Student: The target is N-(5'-phosphoribosyl)anthranilate isomerase.

Target sequence: MTNTKIKICGLMRERDIAFANILKPDFIGFVFAAGSLRYITPYIAAKLRMKLLPSIVAVGVFTDEPVENVAGLIHGGIIDMAQLHGRESEEYIVSLRQLTGSPVIKAFKIGSAADVRRAALSPADFILLDSGAGGTGGVFDWRSIRDIERPFFLAGGLNADNVSAAMDLLHPYAVDTSSGVETDHMKDCDKMQRFISAVRGD

Starting nanobody, numbered sequentially along its chain: QVQLVESGGGLVQAGDSLRLSCAASGRLDNIFMMGWFRQAPGKERERVASIYEKIDLIDYADSVKGRFTISRDNAKRTLYLQMNTLKPEDTAVYYCAAKLSGSPLYWGQGTQVTVSS

Computed backbone of the complex, before any changes:
Amino acid sequence: MTNTKIKICGLMRERDIAFANILKPDFIGFVFAAGSLRYITPYIAAKLRMKLLPSIVAVGVFTDEPVENVAGLIHGGIIDMAQLHGRESEEYIVSLRQLTGSPVIKAFKIGSAADVRRAALSPADFILLDSGAGGTGGVFDWRSIRDIERPFFLAGGLNADNVSAAMDLLHPYAVDTSSGVETDHMKDCDKMQRFISAVRGD
Amino acid sequence: QVQLVESGGGLVQAGDSLRLSCAASGRLDNIFMMGWFRQAPGKERERVASIYEKIDLIDYADSVKGRFTISRDNAKRTLYLQMNTLKPEDTAVYYCAAKLSGSPLYWGQGTQVTVSS
């Protein structure tokens, strides 16, 4: 049993919201980055948000979006907080926090201990460490992730088969999955259930 | 549908302490954030401190870290801001704010805090 929080990212359809409302992850993600396979417009996200249980936190995922556009989606109630996946500067992060009063997640691709140390210095409220297969592959020294004394999201290839081991090794604040709970690029309710059960020890 | 009423403001001297209260009423289901903001004359409103209980986060502006403490009494539906070691630059109207999941911010009317030298 753990208190590790669960984020399911890349919801696109009303069915995805229905699955989330049944299974109750802590967070869901809407992707607003136009190059993503899981991209949706703010118009569609607004309609989906109206159907989402209020107990579930809606996160918007952006890549190098103008800060005022991101703040507008938060102010309009479409999302509760932002995840920044591009080259957003520290000044951008501080400005967004100031404009909205909402927490910010900054994503970092992790391939080395130096990447982890750099991520740990971020002014964001949370960092997201995207390390592939839950940080269990390659020659990367996983002790540097364990030594982080701040909350982080663990992402990168997580699924029901690998998430428990990654949690036991790295002790993240939250785990994040997208394709790991999909069949044919669509959210799969059974896979989502198995992922959540693996995290919660059910 | 949420009403927020601030109290506890006033005139104090630099170095003093002051405690602000915010009474919340109405529908408070699924609170995402409760917090304090302030606005000094001629300046933009700025965040002072926030609680995000759903995500286990308490956050402070750098200018108040170590001096101010935000807390909440859920039984009394009250948010507090304990302000220690007050400085003249803390002079502002202080606003209580709340955000429910999927909604815009709700604001109180504000309470004046004035810190003299």
């Amino acid at each position: 049993m753990t208190n590790t929080k669960i984020k399911i990212c890349g919801l696109m359809r009303e069915r995805d919201i229905a699955f989330a409302n049944i299974l109750k992850p802590d967070f869901i993600g809407f992707v607003f980055a136009a190059g993503s396979l899981r991209y949706i417009t703010p118009y569609i996200a607004a309609k989906l948000r109206m159907k989402l249980l209020p107990s579930i936190v809606a996160v918007g995922v952006f890549t190098d979006e103008p800060v005022e556009n991101v703040a507008g989606l938060i102010h309009g109630g479409i999302i509760d907080m932002a995840q920044l996946h591009g080259r957003e500067s520290e000044e951008y992060i501080v400005s967004l926090r100031q404009l909205t009063g909402s927490p910010v997640i900054k994503a970092f691709k992790i391939g080395s201990a130096a990447d982890v140390r750099r991520a740990a210095l971020s002014p964001a409220d949370f960092i997201l460490l995207d390390s592939g297969a839950g940080g269990t592959g390659g020659v990367f020294d996983w002790r540097s992730i364990r030594d982080i004394e701040r909350p982080f999201f663990l992402a990168g290839g997580l699924n029901a088969d690998n998430v428990s081991a990654a949690m036991d090794l790295l002790h993240p604040y939250a785990v994040d999955t997208s394709s790991g709970v999909e069949t044919d690029h669509m959210k799969d309710c059974d896979k989502m259930q198995r992922f959540i059960s693996a995290v919660r020890g059910d | 549908q949420v009403q927020l009423v601030e109290s506890g403001g006033g005139l104090v001297q630099a170095g003093d302490s002051l405690r602000l209260s915010c009474a919340a009423s109405g529908r408070l289901d699924n609170i995402f954030m409760m917090g304090w903001f302030r606005q000094a004359p001629g300046k933009e409103r700025e965040r002072v401190a926030s609680i995000y209980e759903k995500i286990d986060l308490i956050d402070y502006a750098d200018s108040v870290k170590g001096r101010f403490t935000i807390s909440r009494d859920n039984a009394k539906r009250t948010l507090y801001l304990q302000m220690n070691t007050l400085k003249p630059e803390d002079t502002a109207v202080y606003y209580c704010a709340a955000k429910l999941s999927g909604s815009p911010l709700y604001w109180g009317q504000g309470t004046q805090v004035t810190v003299s030298s």

Tutor: All structures and binding outcomes here are predictions from modeled complexes, not measurements.

Student: Does swapping the binder's asparagine 30 to threonine and tyrosine 52 to arginine damage binding?

Tutor: It does; predicted binding suffers badly. Asn30, in CDR1, rests against the target's Pro54. Tyr52, in CDR2, hydrogen-bonds to the backbone of target Gly101 and lies against its Ser102 and Pro103. A flexible, charged arginine may replace that ring poorly, but the mutant cannot be placed reliably, and either swap could be responsible.

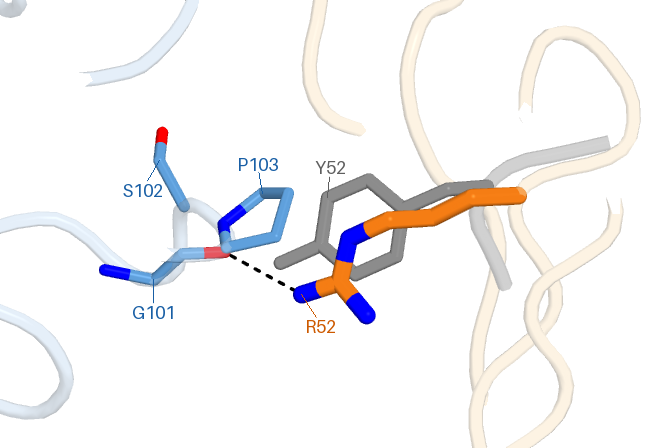
Tyrosine 52 to arginine near target Gly101, Ser102 and Pro103, with the old side chain gray, the new one orange and target residues blue. Throughout, dashed lines are the polar contacts of just the one model drawn; a bond that most other predictions lack is treated as absent in the text.

Student: Should I expect tyrosine 52 to glycine with serine 101 to glutamate to boost binding?

Tutor: No, expect a steep decline, with no dependable bound arrangement. Glycine removes the ring altogether. Ser101, in CDR3, touches target Pro54 and hydrogen-bonds to its backbone, and a longer, charged glutamate may not fit there.

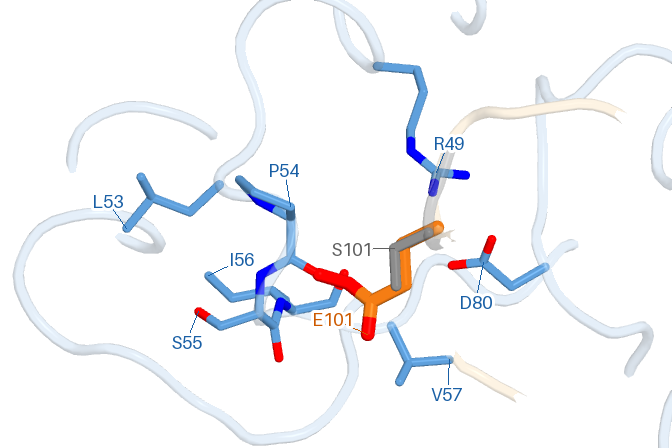
Serine 101 to glutamate near target Arg49, Pro54 and Asp80.

Student: True or false: isoleucine 55 to valine with proline 104 to threonine weakens the binder.

Tutor: False, it is predicted to become much stronger, and this mutant becomes the working design. Val55, in CDR2, keeps isoleucine's contact with target Phe27 and Phe126 and its backbone hydrogen bond to target Tyr173, giving up target Pro103. Pro104 only grazes target His75, and Thr104 has no lasting contact. These contacts don't explain the gain; a snugger valine or a less constrained CDR3 might.

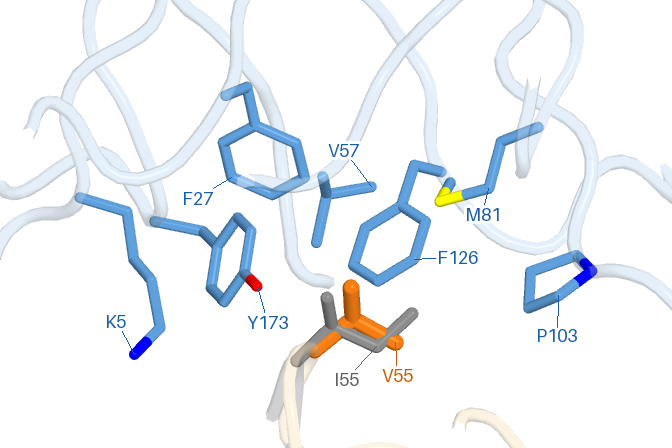
Isoleucine 55 to valine among target Phe27, Pro103, Phe126 and Tyr173.

Student: Is tyrosine 52 to histidine with threonine 104 to proline expected to enhance or reduce affinity?

Tutor: It is expected to reduce it. In the working design, Tyr52 also hydrogen-bonds to target Arg97. The shorter histidine loses that bond while keeping target Gly101 and Pro103, and Pro104 merely brushes target His75 and Gly76. Binder Lys99 gains a salt bridge to target Asp80, but binder Asp56 loses its bridge to target Lys5.

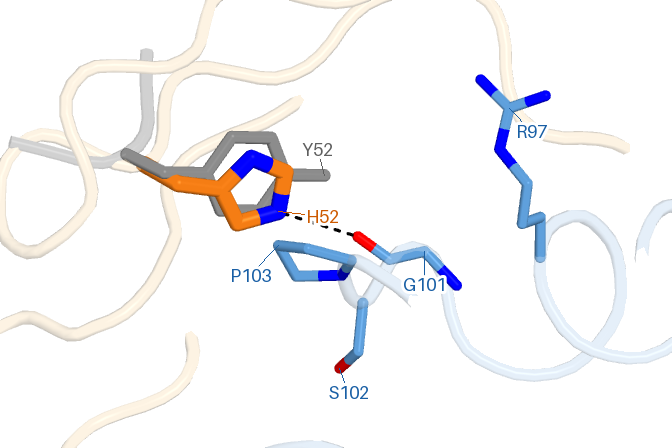
Tyrosine 52 to histidine near target Arg97, Gly101 and Pro103.

Student: Classify asparagine 30 to tyrosine with tyrosine 52 to histidine: enhancing, neutral or detrimental?

Tutor: Detrimental, by prediction. Tyr30 extends from target Pro54 to its Ser55, and binder Lys54 shifts its hydrogen bond the same way. His52 again loses target Arg97. As the swap shared with the previous mutant, histidine is a suspect, though it is not isolated.

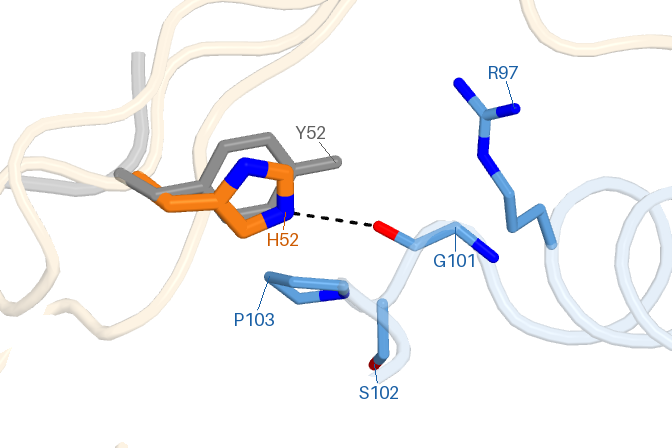
Tyrosine 52 to histidine beside target Arg97 and the stretch from Gly101 to Pro103.

Student: Would the binder bind better or worse after glycine 102 to proline and serine 103 to lysine?

Tutor: Better, the models suggest, so both swaps join the working design. Gly102 only skims the target from Ile74 to Gly77, whereas Pro102 settles against Gly77. Ser103 hydrogen-bonds with the backbone of target His75; Lys103 trades that for contact with target Gly76 and Gly77. Glycines leave room for close approach, and proline may steady CDR3, but the credit belongs to the pair.

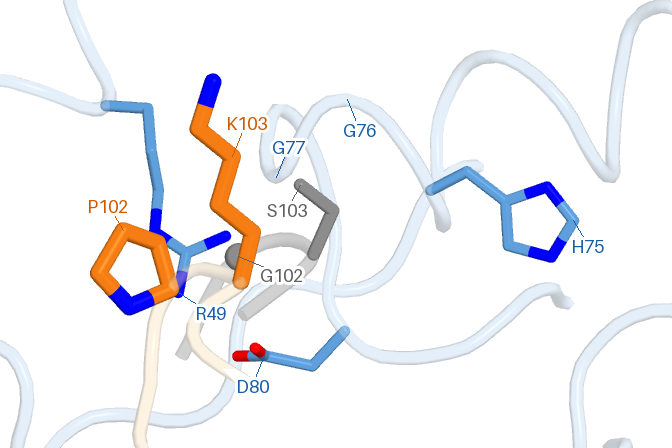
Serine 103 to lysine and glycine 102 to proline near target His75, Gly76 and Gly77, with the old binder laid onto the new pose.

Student: Assess whether threonine 104 to proline with leucine 105 to tyrosine damages binding.

Tutor: It does, severely, in the prediction. Neither CDR3 position holds the target steadily beforehand, and Pro104 doesn't afterward. Tyr105 gains a hydrogen bond to the backbone of target Thr100, and binder Ser101 bonds to target Arg49 and Asp80, but binder Lys103 leaves target Gly77. The loop may be reshaped unfavorably despite the new bonds.

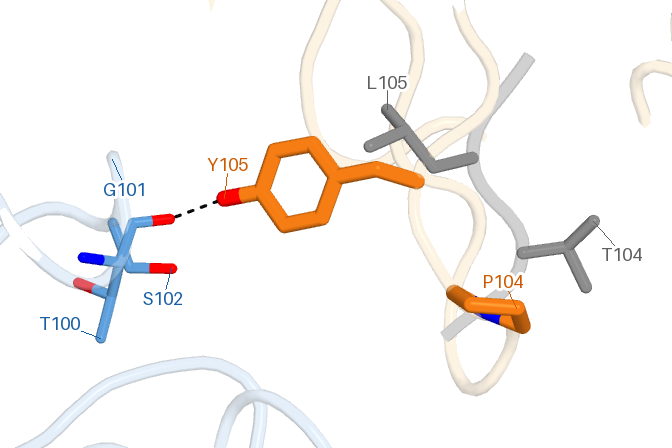
Threonine 104 to proline and leucine 105 to tyrosine, with target Thr100, Gly101 and Ser102.

Student: Is a boost likely from tyrosine 52 to histidine with serine 101 to threonine?

Tutor: No, expect a decline. Thr101 touches target Pro54 just as serine does. His52 keeps the backbone hydrogen bond to target Gly101 and contact with its Pro103, but no longer lies against Gly101. Tyr52 lacks the bond to target Arg97 in this working design, so lost ring coverage may be the broader problem with histidine.

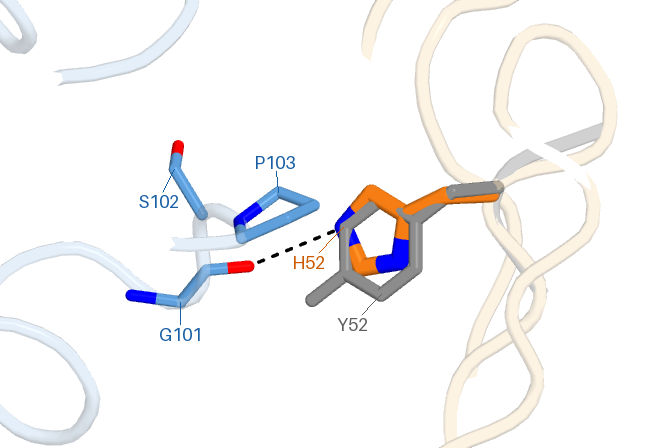
Tyrosine 52 to histidine near target Gly101, Ser102 and Pro103.

Student: True or false: asparagine 30 to tyrosine with tyrosine 52 to histidine weakens the current working design.

Tutor: True, its predicted binding becomes far weaker. Tyr30 again adds target Ser55, but His52 covers less of target Gly101, and binder Asp56 loses its salt bridge to target Lys5. The same pair costs more here than before, so a swap's effect seems to depend on the surrounding design.

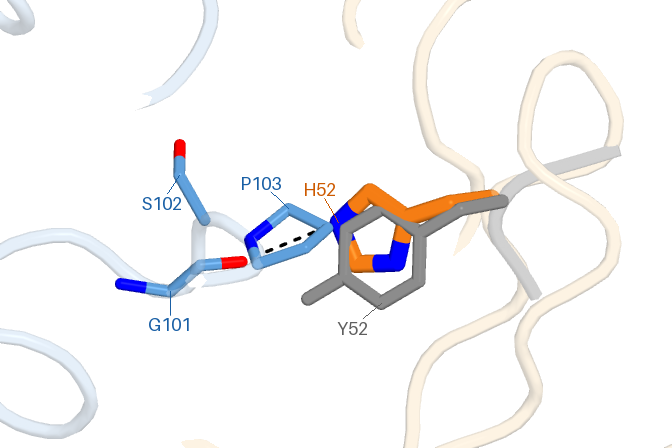
Tyrosine 52 to histidine alongside target residues Gly101 to Pro103.

Student: Should serine 101 to threonine with leucine 105 to tyrosine be enhancing or reducing?

Tutor: It is expected to be neither, and the working design stays. Thr101 preserves contact with target Pro54, while Tyr105 only grazes target Thr100. Both seem tolerated, which points toward their earlier partners, His52 and Pro104, as the likelier causes of those declines.

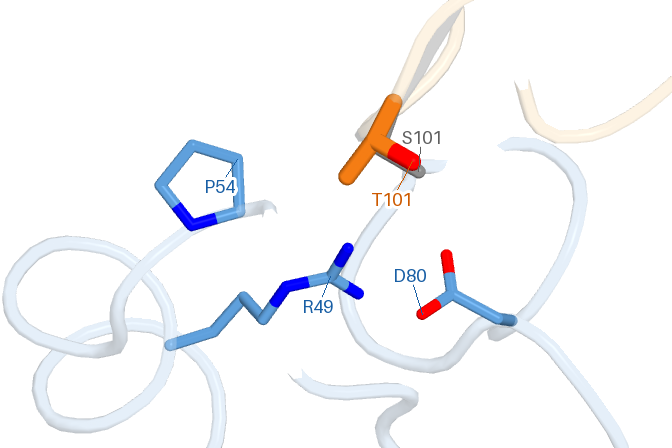
Serine 101 to threonine near target Arg49, Pro54 and Asp80.

Student: How would you classify valine 55 to threonine with lysine 103 to arginine?

Tutor: As strongly detrimental to predicted affinity. Thr55 keeps valine's contacts, and Arg103 keeps lysine's while adding a hydrogen bond to the backbone of target Gly76, so the contacts alone don't explain it. Threonine matches valine's shape but brings a hydroxyl beside target Phe27 and Phe126, and burying that polar group could be costly.

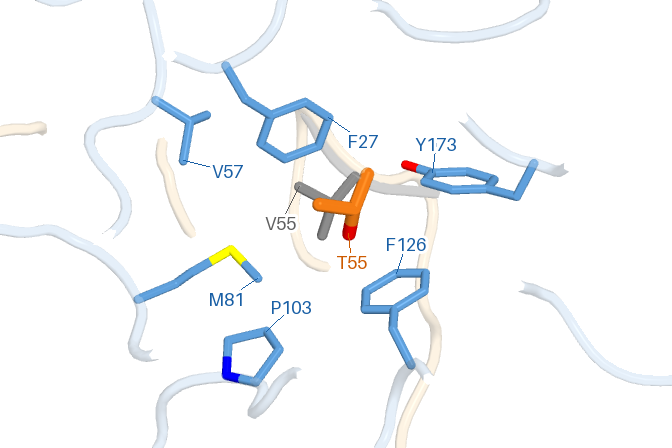
Valine 55 to threonine among target Phe27, Met81, Phe126 and Tyr173.

Student: Is binding better or worse after asparagine 30 to tyrosine and threonine 104 to proline?

Tutor: Worse, going by the models. Tyr30 adds target Ser55 to Pro54, and binder Ser101 bonds to target Arg49 and Asp80. Pro104 makes no lasting contact, yet binder Lys103 comes away from target Gly76 and Gly77. This echoes the mutant with Pro104 and Tyr105, suggesting that proline here disturbs its neighbor.

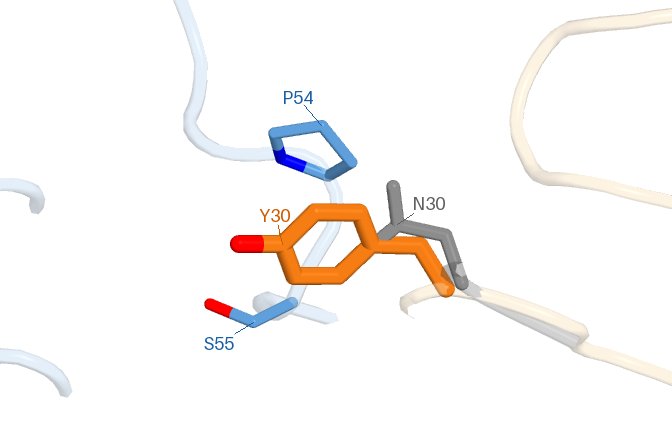
Asparagine 30 to tyrosine near target Pro54 and Ser55.

Student: Does asparagine 30 to proline with phenylalanine 32 to tyrosine damage binding?

Tutor: It does; computed binding suffers greatly, and the mutant's position is uncertain. Phe32, in CDR1, nestles against target Asp80, Met81 and Pro103, where an added hydroxyl may lack room. Proline could also bend the loop away from target Pro54.

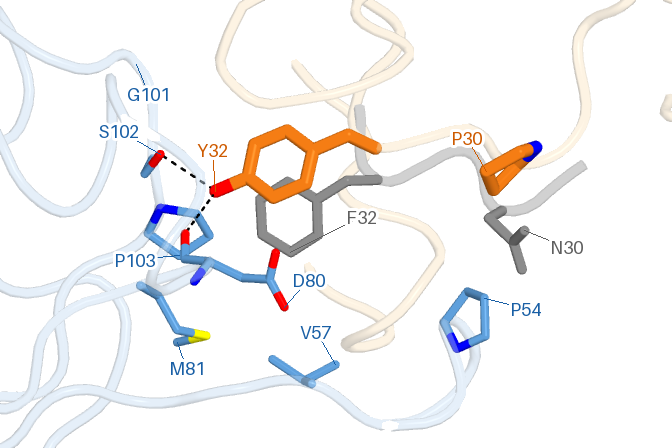
Phenylalanine 32 to tyrosine and asparagine 30 to proline near target Pro54, Asp80, Met81 and Pro103.

Student: Should I expect a boost from asparagine 30 to serine with lysine 103 to tyrosine?

Tutor: No, a decline is predicted. The smaller Ser30 hardly reaches target Pro54, and Tyr103 retains target Gly77 but loses Gly76. Both positions give up contact, and gains elsewhere, such as binder Phe32 meeting target Val57, apparently fail to compensate.

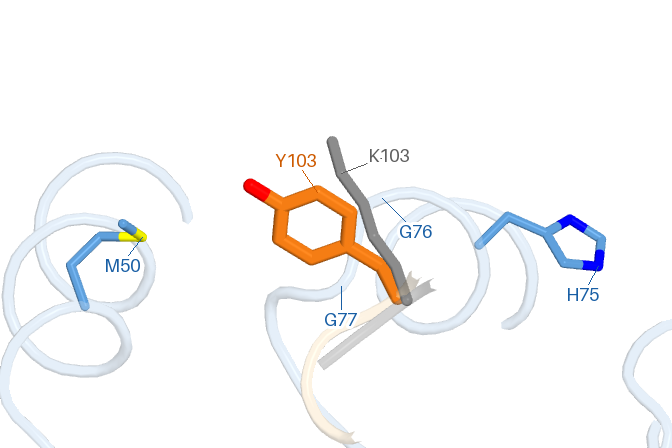
Lysine 103 to tyrosine near target His75, Gly76 and Gly77.

Student: True or false: phenylalanine 32 to glycine with valine 55 to arginine makes a weaker binder.

Tutor: True, it is predicted to be far weaker, with no trustworthy placement. Glycine removes the ring that meets target Met81 and Pro103, while arginine brings a long, charged chain to the site beside target Phe27 and Phe126. Either could undo the hydrophobic contact.

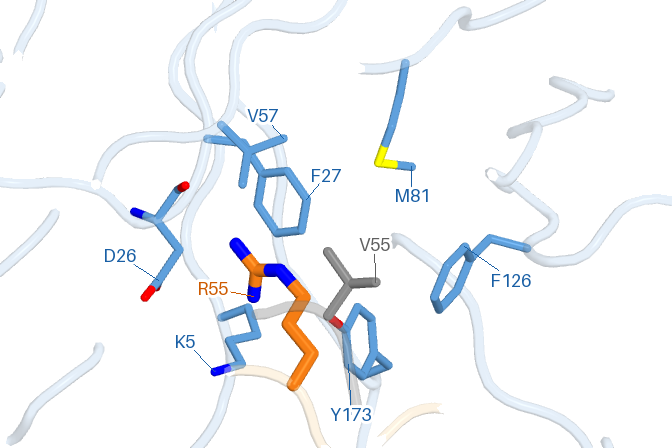
Valine 55 to arginine near target Lys5, Phe27 and Phe126, with the mutant laid onto the earlier design's pose.

Student: Do you expect valine 55 to tyrosine with proline 102 to leucine to enhance or reduce affinity?

Tutor: I expect a sharp reduction, and the models settle on no clear complex. Tyrosine may be too bulky for valine's place against target Phe27 and Phe126. Leucine also gives up the rigid ring that meets target Gly77.

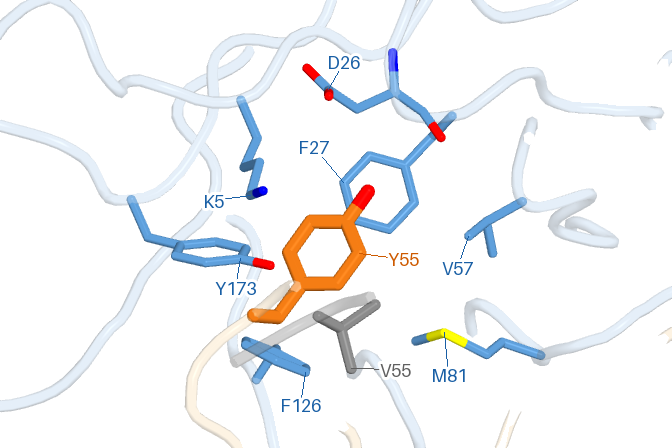
Valine 55 to tyrosine near target Phe27, Phe126 and Tyr173, with the mutant laid onto the earlier design's pose.

Student: Is valine 55 to arginine with aspartate 59 to isoleucine enhancing, neutral or detrimental?

Tutor: Highly detrimental, as computed, again without a reliable placement. Arginine probably suits the hydrophobic site poorly. Asp59, in CDR2, forms a salt bridge with target Arg97, though it also sits near the like-charged target Asp125. Isoleucine would remove both the attraction and the repulsion, and its own effect is unclear.

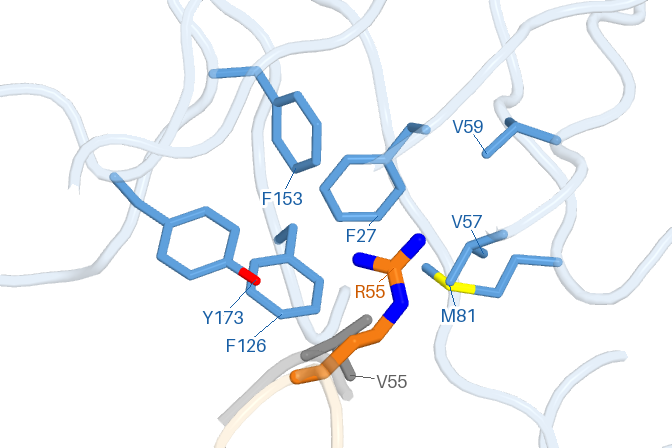
Valine 55 to arginine near target Phe27, Met81 and Phe126, with the mutant laid onto the earlier design's pose.

Student: Would binding be better or worse after aspartate 56 to tryptophan and aspartate 59 to glycine?

Tutor: Far worse in the prediction, which cannot position the mutant with confidence. Asp56 pairs with target Lys5, and Asp59 with target Arg97. Neither replacement can form a salt bridge, and tryptophan adds bulk. Those charge pairs plausibly help anchor CDR2.

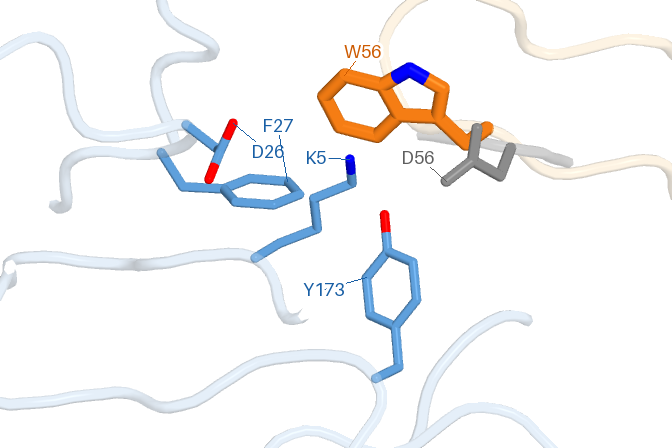
Aspartate 56 to tryptophan near target Lys5, Asp26, Phe27 and Tyr173.

Student: Which design is best overall?

Tutor: The working design carrying isoleucine 55 to valine, glycine 102 to proline, serine 103 to lysine and proline 104 to threonine. It is predicted to bind far better than the start, with a confidently modeled interface.

Its sequence is: QVQLVESGGGLVQAGDSLRLSCAASGRLDNIFMMGWFRQAPGKERERVASIYEKVDLIDYADSVKGRFTISRDNAKRTLYLQMNTLKPEDTAVYYCAAKLSPKTLYWGQGTQVTVSS

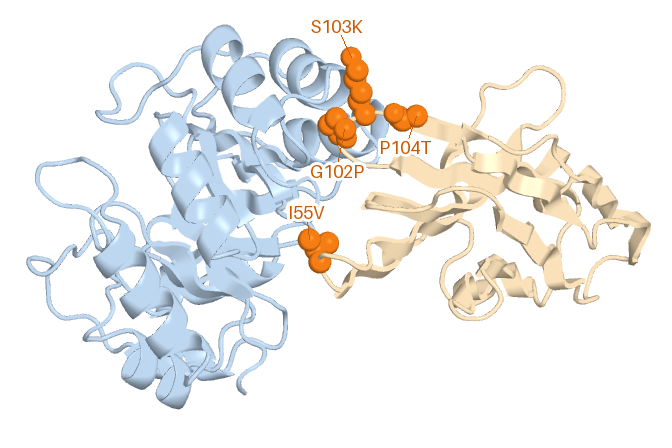
The whole final complex, with the target pale blue, the binder pale orange and side chains that differ from the start as orange spheres.

Student: What does this target want from a binder?

Tutor: Since the swaps come in pairs, single-position preferences are inferences. The predictions favor a compact hydrophobic valine at binder position 55, against target Phe27 and Phe126, with Phe32 and Tyr52 supplying rings around target Pro103. They favor keeping binder Asp56 and Asp59 opposite target Lys5 and Arg97. Near target Pro54, they favor binder Asn30 and a small serine or threonine at 101. In CDR3, they favor Pro102 and Lys103 against the target's Gly76 and Gly77 stretch, followed by Thr104, while position 105 seems to accept leucine or tyrosine.

They argue against polar, charged or bulky side chains at binder position 55, replacing the rings at 32 and 52, removing both aspartates, and proline at 104. Extra hydrogen bonds alone are a poor guide, since several mutants gain them while losing predicted affinity.